# A helical minibinder against a PRC-barrel domain protein

The target, a PRC-barrel domain containing protein from a Chloroflexota bacterium: MDRAPPGAEAGKQEEARMTTTMPARDLDRLSRSGLTAADLDNLDDDLRGHTAYDRVGEEIGTVEDVLVDTLLLRAPFVVVSWGGLLGLGKQQRLIPMEAVDRVTPDGVYLNTDKEIVTNAPPYQESLSGAEAELHYREVYNAFGVTPPAPVNQPTV

The starting design, an 88-residue minibinder: SEEEEEEEERRKRDRRLRIEYKIMIRVLRKQKFDEKSEERIRMMRIKLRELERELRLTRDDKLAKLIREWMEIIREILEIQEEIRRRQ

In silico complex, binder last:
Amino acid sequence: MDRAPPGAEAGKQEEARMTTTMPARDLDRLSRSGLTAADLDNLDDDLRGHTAYDRVGEEIGTVEDVLVDTLLLRAPFVVVSWGGLLGLGKQQRLIPMEAVDRVTPDGVYLNTDKEIVTNAPPYQESLSGAEAELHYREVYNAFGVTPPAPVNQPTV
Amino acid sequence: SEEEEEEEERRKRDRRLRIEYKIMIRVLRKQKFDEKSEERIRMMRIKLRELERELRLTRDDKLAKLIREWMEIIREILEIQEEIRRRQ
């Protein structure tokens, strides 16, 4: 007895639960990945490069972390940083995964200009709840990205 | 052509989702088993059954190959979750 025929019954149940209990992405559940710098070095081919580049190959900074939702199995933001000395004065930005064009062994390439990233809201890691959700929405707006629906399924 | 553009956009979306799942595999290997893990296992088993159904219905060999690759990823995540459960 298979209770989850594709695209109909299971999808409706999943969407109904998410729509009732969460905003479009439930962004207040996001947390740091828990991966260390060494773990990021050892990610497979998809994130081995630590340098982030803009769409014309201009260097932006270093991929520091990824924010994740382990319930929905999503990684909606990449954390990129630059500047500072021993972490003092460091700049951090959230980059929507939708702005990632490709990952290669030498780095992560975005589909946007460096200026969009540097002018985006600085990452405010201390926020929680509704304030964090607003912050994440401001990031999406800065990149011109419509957040995907809260359904965590590949579409074909 | 329009067909080529639609196919390219689908490939881009697929690549991004694959990046997300590969990140998740690494994250889950480092996390302890908790109450979210049971819900995650349930959701992943539902998704696997959906993909199995789609695989039986599709006649497009390229799509079938993509579905099989996604099923392998989902099975790997489930195996990680079961392994962590056994250690607890």

The site consisted mostly of target loops, with nonpolar residues such as L43, V68, L71 and L73 lying among charged ones such as D39, D45 and R74. The binder's first helix ran across this surface, its second met target T70, L71 and L73, and its third touched the target's C-terminal end. All structures and outcomes here are computed predictions, untested by experiment.

## 1. E20D, I23Q and K47E

Binder variant E20D/I23Q/K47E gave a large loss in predicted affinity. Originally, E20 paired with target R74 and hydrogen-bonded to the A75 backbone, I23 rested on target L47 and V66, and K47 hydrogen-bonded to target Q153. The variant could not be placed reliably. A shorter acid, a polar group on a hydrophobic patch or the charge reversal could each have been responsible.

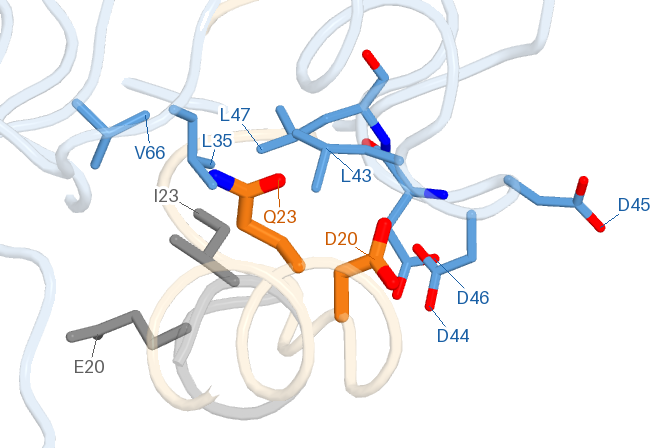
E20D and I23Q overlaid on the earlier pose near target L47 and V66, with old side chains gray, new ones orange and target residues blue. Throughout, dashed lines are the polar contacts of just the one model drawn; the text counts only contacts that most of the models share.

## 2. K12P

For the K12P variant, binding probably deteriorated. Neither residue made steady target contact, but the pose shifted, and binder K47 and W70 lost their packing against target Q153 and P154. Proline lacks a backbone amide hydrogen and may have distorted the first helix.

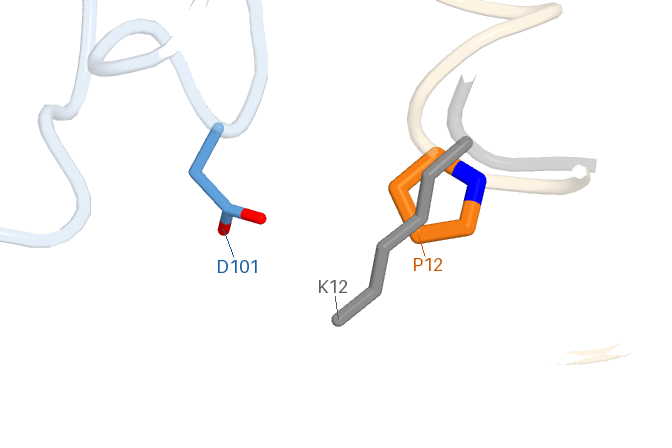
K12P, shown with target D101.

## 3. E39Q, R49K and E50R

The E39Q/R49K/E50R variant showed essentially unchanged predicted binding. In the second helix, glutamine lay against target L71 as glutamate had, suggesting that this contact needed no charge. Binder positions 49 and 50 had no lasting target contact before or after.

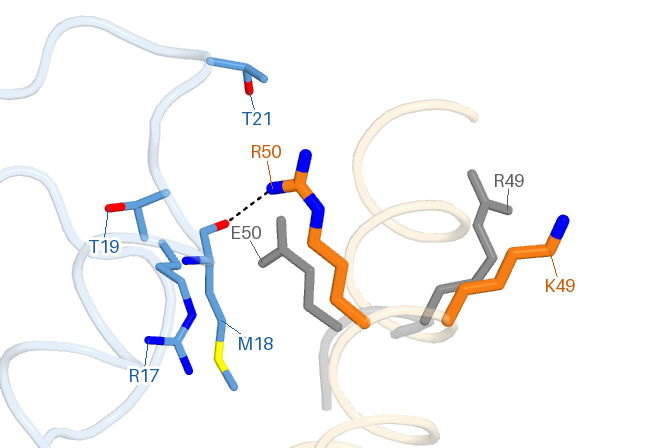
E50R and R49K with target R17, M18, T19 and T21, the old binder overlaid on the new pose.

## 4. R53N

Variant R53N left predicted affinity about level. Neither side chain engaged the target steadily from this second-helix position, which plausibly made the charge dispensable.

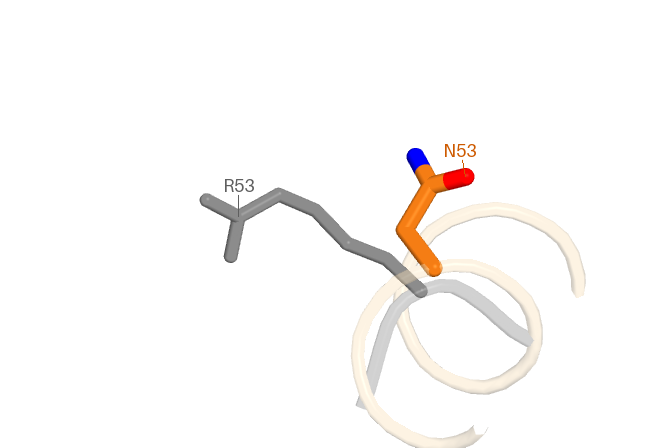
R53N, with the old binder overlaid on the new pose and no target residue close enough to draw.

## 5. R26K and L57K

For the R26K/L57K variant, binding probably stayed much the same. Binder R26 had touched target L35 and L43 and hydrogen-bonded to the N42 backbone. In a shifted pose, lysine kept only L35, so arginine's other contacts apparently added little. Binder position 57 remained outside the interface.

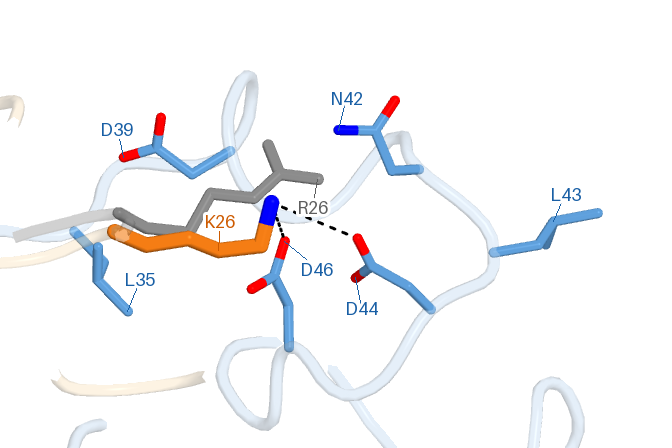
R26K near target L35, N42 and L43.

## 6. V27R and E39D

The V27R/E39D variant showed far poorer predicted binding. Binder V27 had nestled against target S33 and L35, and E39 against target L71. No dependable binding arrangement emerged afterwards. A long, charged arginine may not have fitted the valine's space, though the shorter acid could also have contributed.

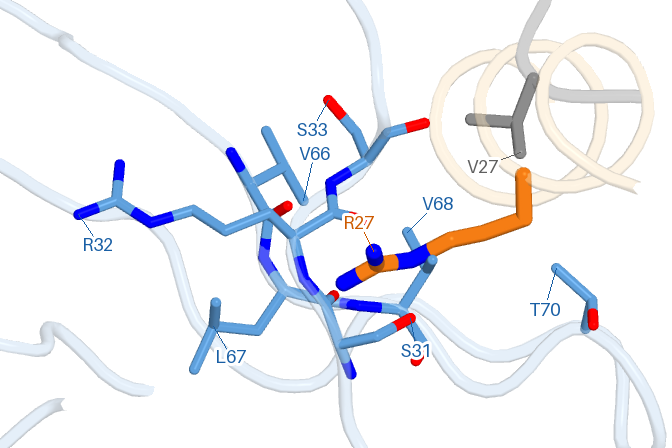
V27R overlaid on the earlier pose near target S33, V66, V68 and T70.

## 7. Q31M

Variant Q31M brought a large gain in predicted affinity and replaced the starting design as the best design so far. In the loop after the first helix, glutamine had only grazed target T70, whereas methionine settled against it, its flexible nonpolar chain plausibly suiting threonine's methyl group. The pose also shifted: among other changes, binder M24 exchanged target T70 for A75, and binder K47 reached target L73. The benefit may therefore have extended beyond the one contact.

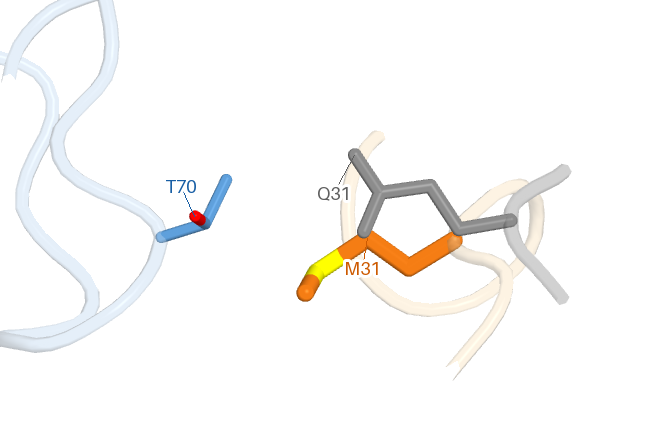
Q31M beside target T70.

## 8. I23V and M24S

For the I23V/M24S variant, binding probably deteriorated sharply. Binder I23 had covered target L47 and V66, while M24 spanned target V68, L73, R74 and A75. With both shortened, the binder's placement became uncertain. Lost hydrophobic bulk was the likely cause, although the two substitutions' effects could not be separated.

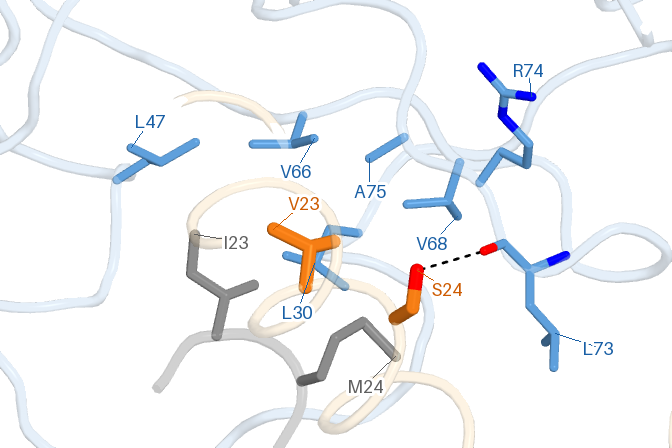
I23V and M24S among target L47, V66, V68, L73, R74 and A75.

## 9. W70F and I73V

The W70F/I73V variant showed better predicted binding, and both substitutions were carried forward. Phenylalanine preserved tryptophan's contact with target L73, while binder position 73 stayed off the interface. Binder I74 newly touched target L73, suggesting that the smaller pair let the third helix fit more closely.

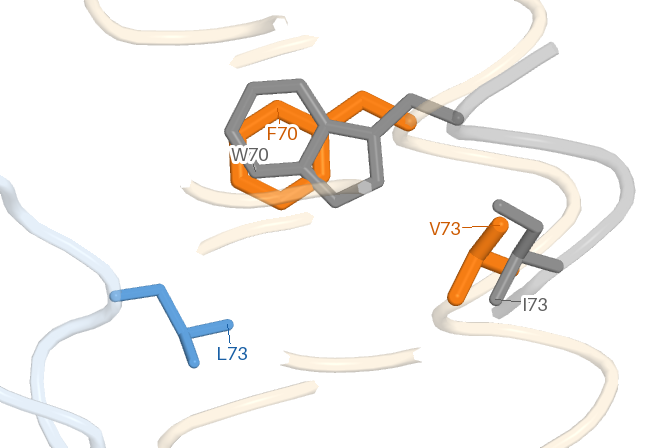
Binder W70F and I73V, shown with target L73.

## 10. E20W, K22S and K30Y

Variant E20W/K22S/K30Y produced a large drop in predicted affinity. Tryptophan lay against target R74 and A75 but lacked glutamate's salt bridge and backbone hydrogen bond. Serine replaced a salt bridge to target D45 with a hydrogen bond, and tyrosine touched target L35 and D39 without lysine's ion pair to D39. The new contacts seemingly could not make up for the lost charge pairing.

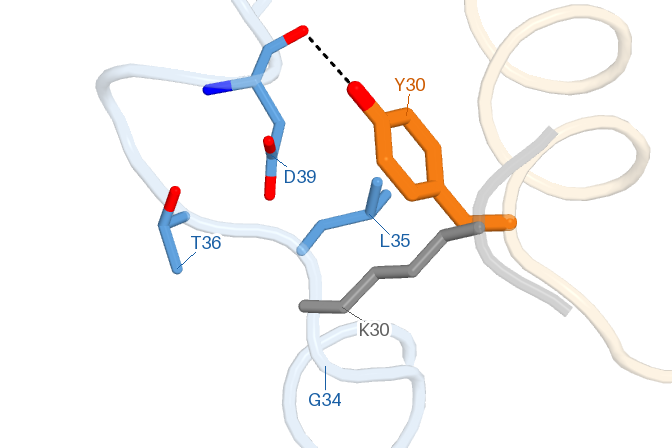
K30Y near target G34, L35, T36 and D39.

## 11. E20H, E39R and M43R

For the E20H/E39R/M43R variant, binding probably weakened. Histidine retained the hydrogen bond to the target's A75 backbone but lost the salt bridge to R74. Both arginines still met target L71, with binder position 43 trading target V151 for L72. The missing ion pair, or the extra positive charge beside target leucines, could explain the decline.

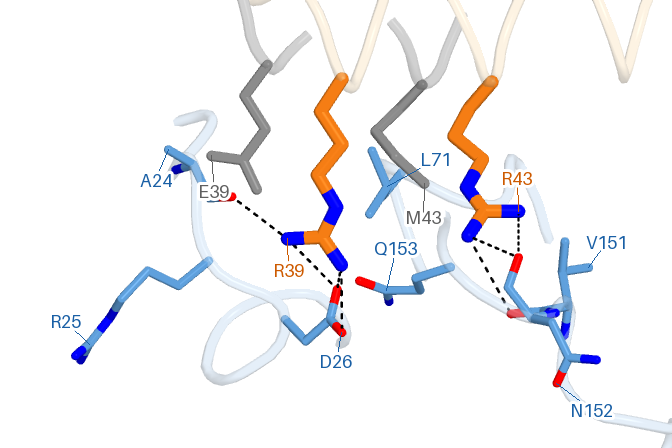
M43R and E39R with target L71, V151, N152 and Q153.

## 12. I19L

The I19L variant showed about the same predicted binding. Leucine kept isoleucine's contact with target V103 and added L47 and M97. These extra contacts brought no evident benefit, and the substitution was not retained.

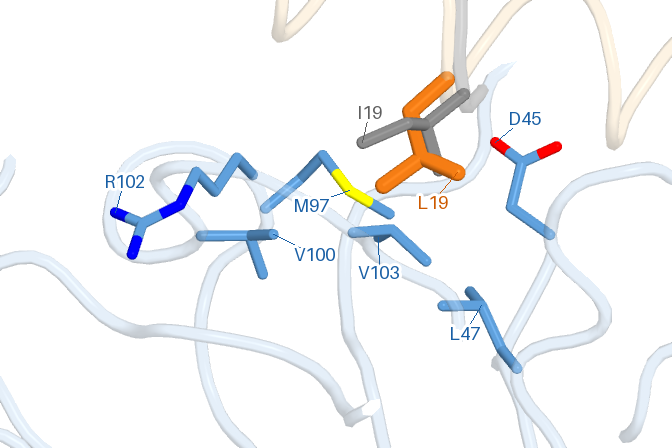
I19L among target L47, M97 and V103.

## 13. M24L

Variant M24L roughly matched the best design so far in predicted affinity. Leucine reproduced methionine's contacts with target V68, L73, R74 and A75, suggesting that nonpolar bulk mattered more than sulfur. Methionine stayed in the design.

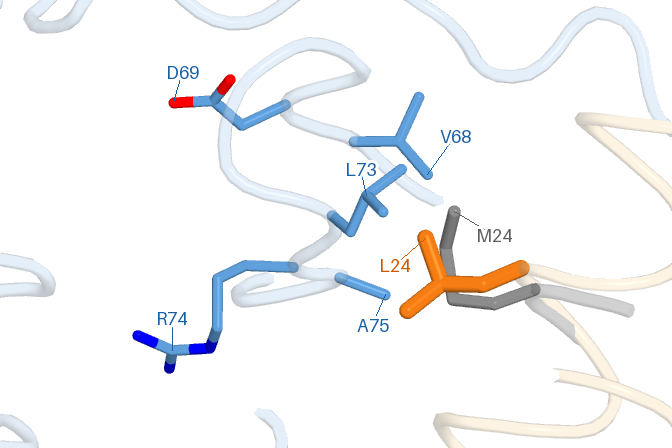
M24L against target V68, L73, R74 and A75.

## 14. R29K and M44Y

For the R29K/M44Y variant, binding probably persisted with little change. Tyrosine kept methionine's contact with target L73, added L71 and hydrogen-bonded to the T70 backbone. Binder R40 lost its own bond to that backbone, perhaps cancelling any benefit. Binder position 29 had no steady target partner either way, and neither substitution was kept.

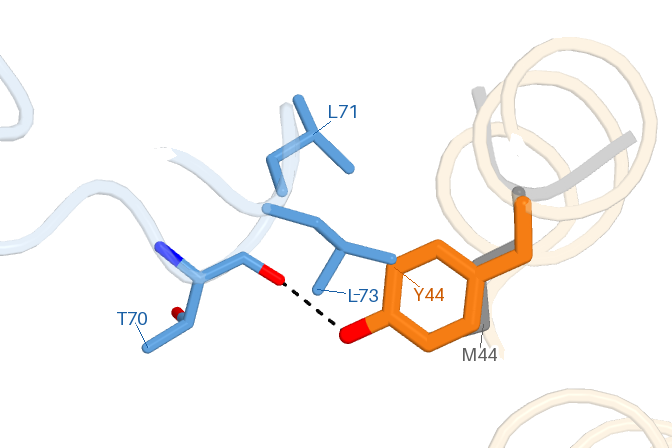
M44Y beside target T70, L71 and L73.

## 15. K22E, R26Y and E50S

The K22E/R26Y/E50S variant showed better predicted binding and was adopted. Where binder R26 had touched only target L35, tyrosine lay against L40 and L43 and hydrogen-bonded to the D41 backbone. Binder E22 also met target L43, but replaced a salt bridge to D45 with neighbouring like charges. Binder position 50 stayed off the interface. The aromatic ring's fit against the leucines may have outweighed the repulsion, but no variant isolated it.

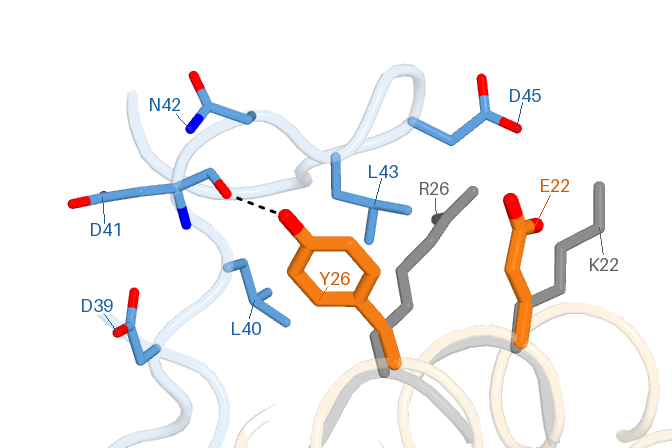
R26Y and K22E near target L40, D41, L43 and D45, the old binder overlaid on the new pose.

## The resulting design and the target's preferences

The best design overall combined Q31M, W70F, I73V, K22E, R26Y and E50S, and was predicted to bind far better than the start, with a confidently modelled interface.

Its sequence: SEEEEEEEERRKRDRRLRIEYEIMIYVLRKMKFDEKSEERIRMMRIKLRSLERELRLTRDDKLAKLIREFMEVIREILEIQEEIRRRQ

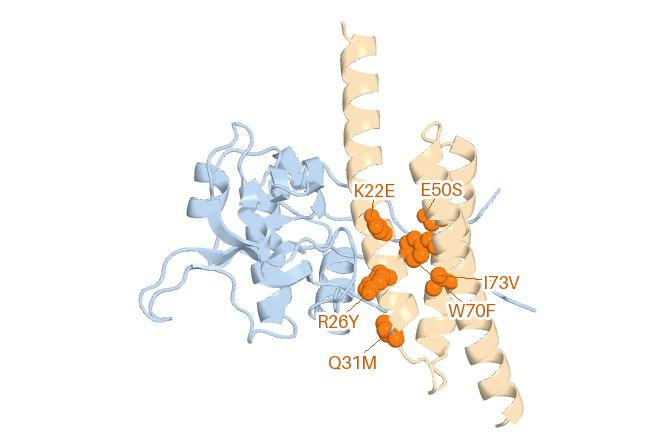
The final complex, with the target pale blue, the binder pale orange and side chains that differ from the start as orange spheres.

The predictions favoured an interface carried by a nonpolar face on the binder's first helix: isoleucine or leucine at 19, isoleucine at 23, methionine or leucine at 24, and valine at 27. Methionine at 31, against target T70, gave the clearest single gain. Glutamate at 20 appeared to suit target R74 and the A75 backbone, although it was never changed alone. Tyrosine at 26 and phenylalanine at 70 were favoured as parts of combinations, while binder M43, M44 and I74 covered target L71 and L73.

The predictions disfavoured proline at position 12 of the first helix, along with combinations that replaced binder E20, shrank the side chains at 23 and 24, or put arginine at 27.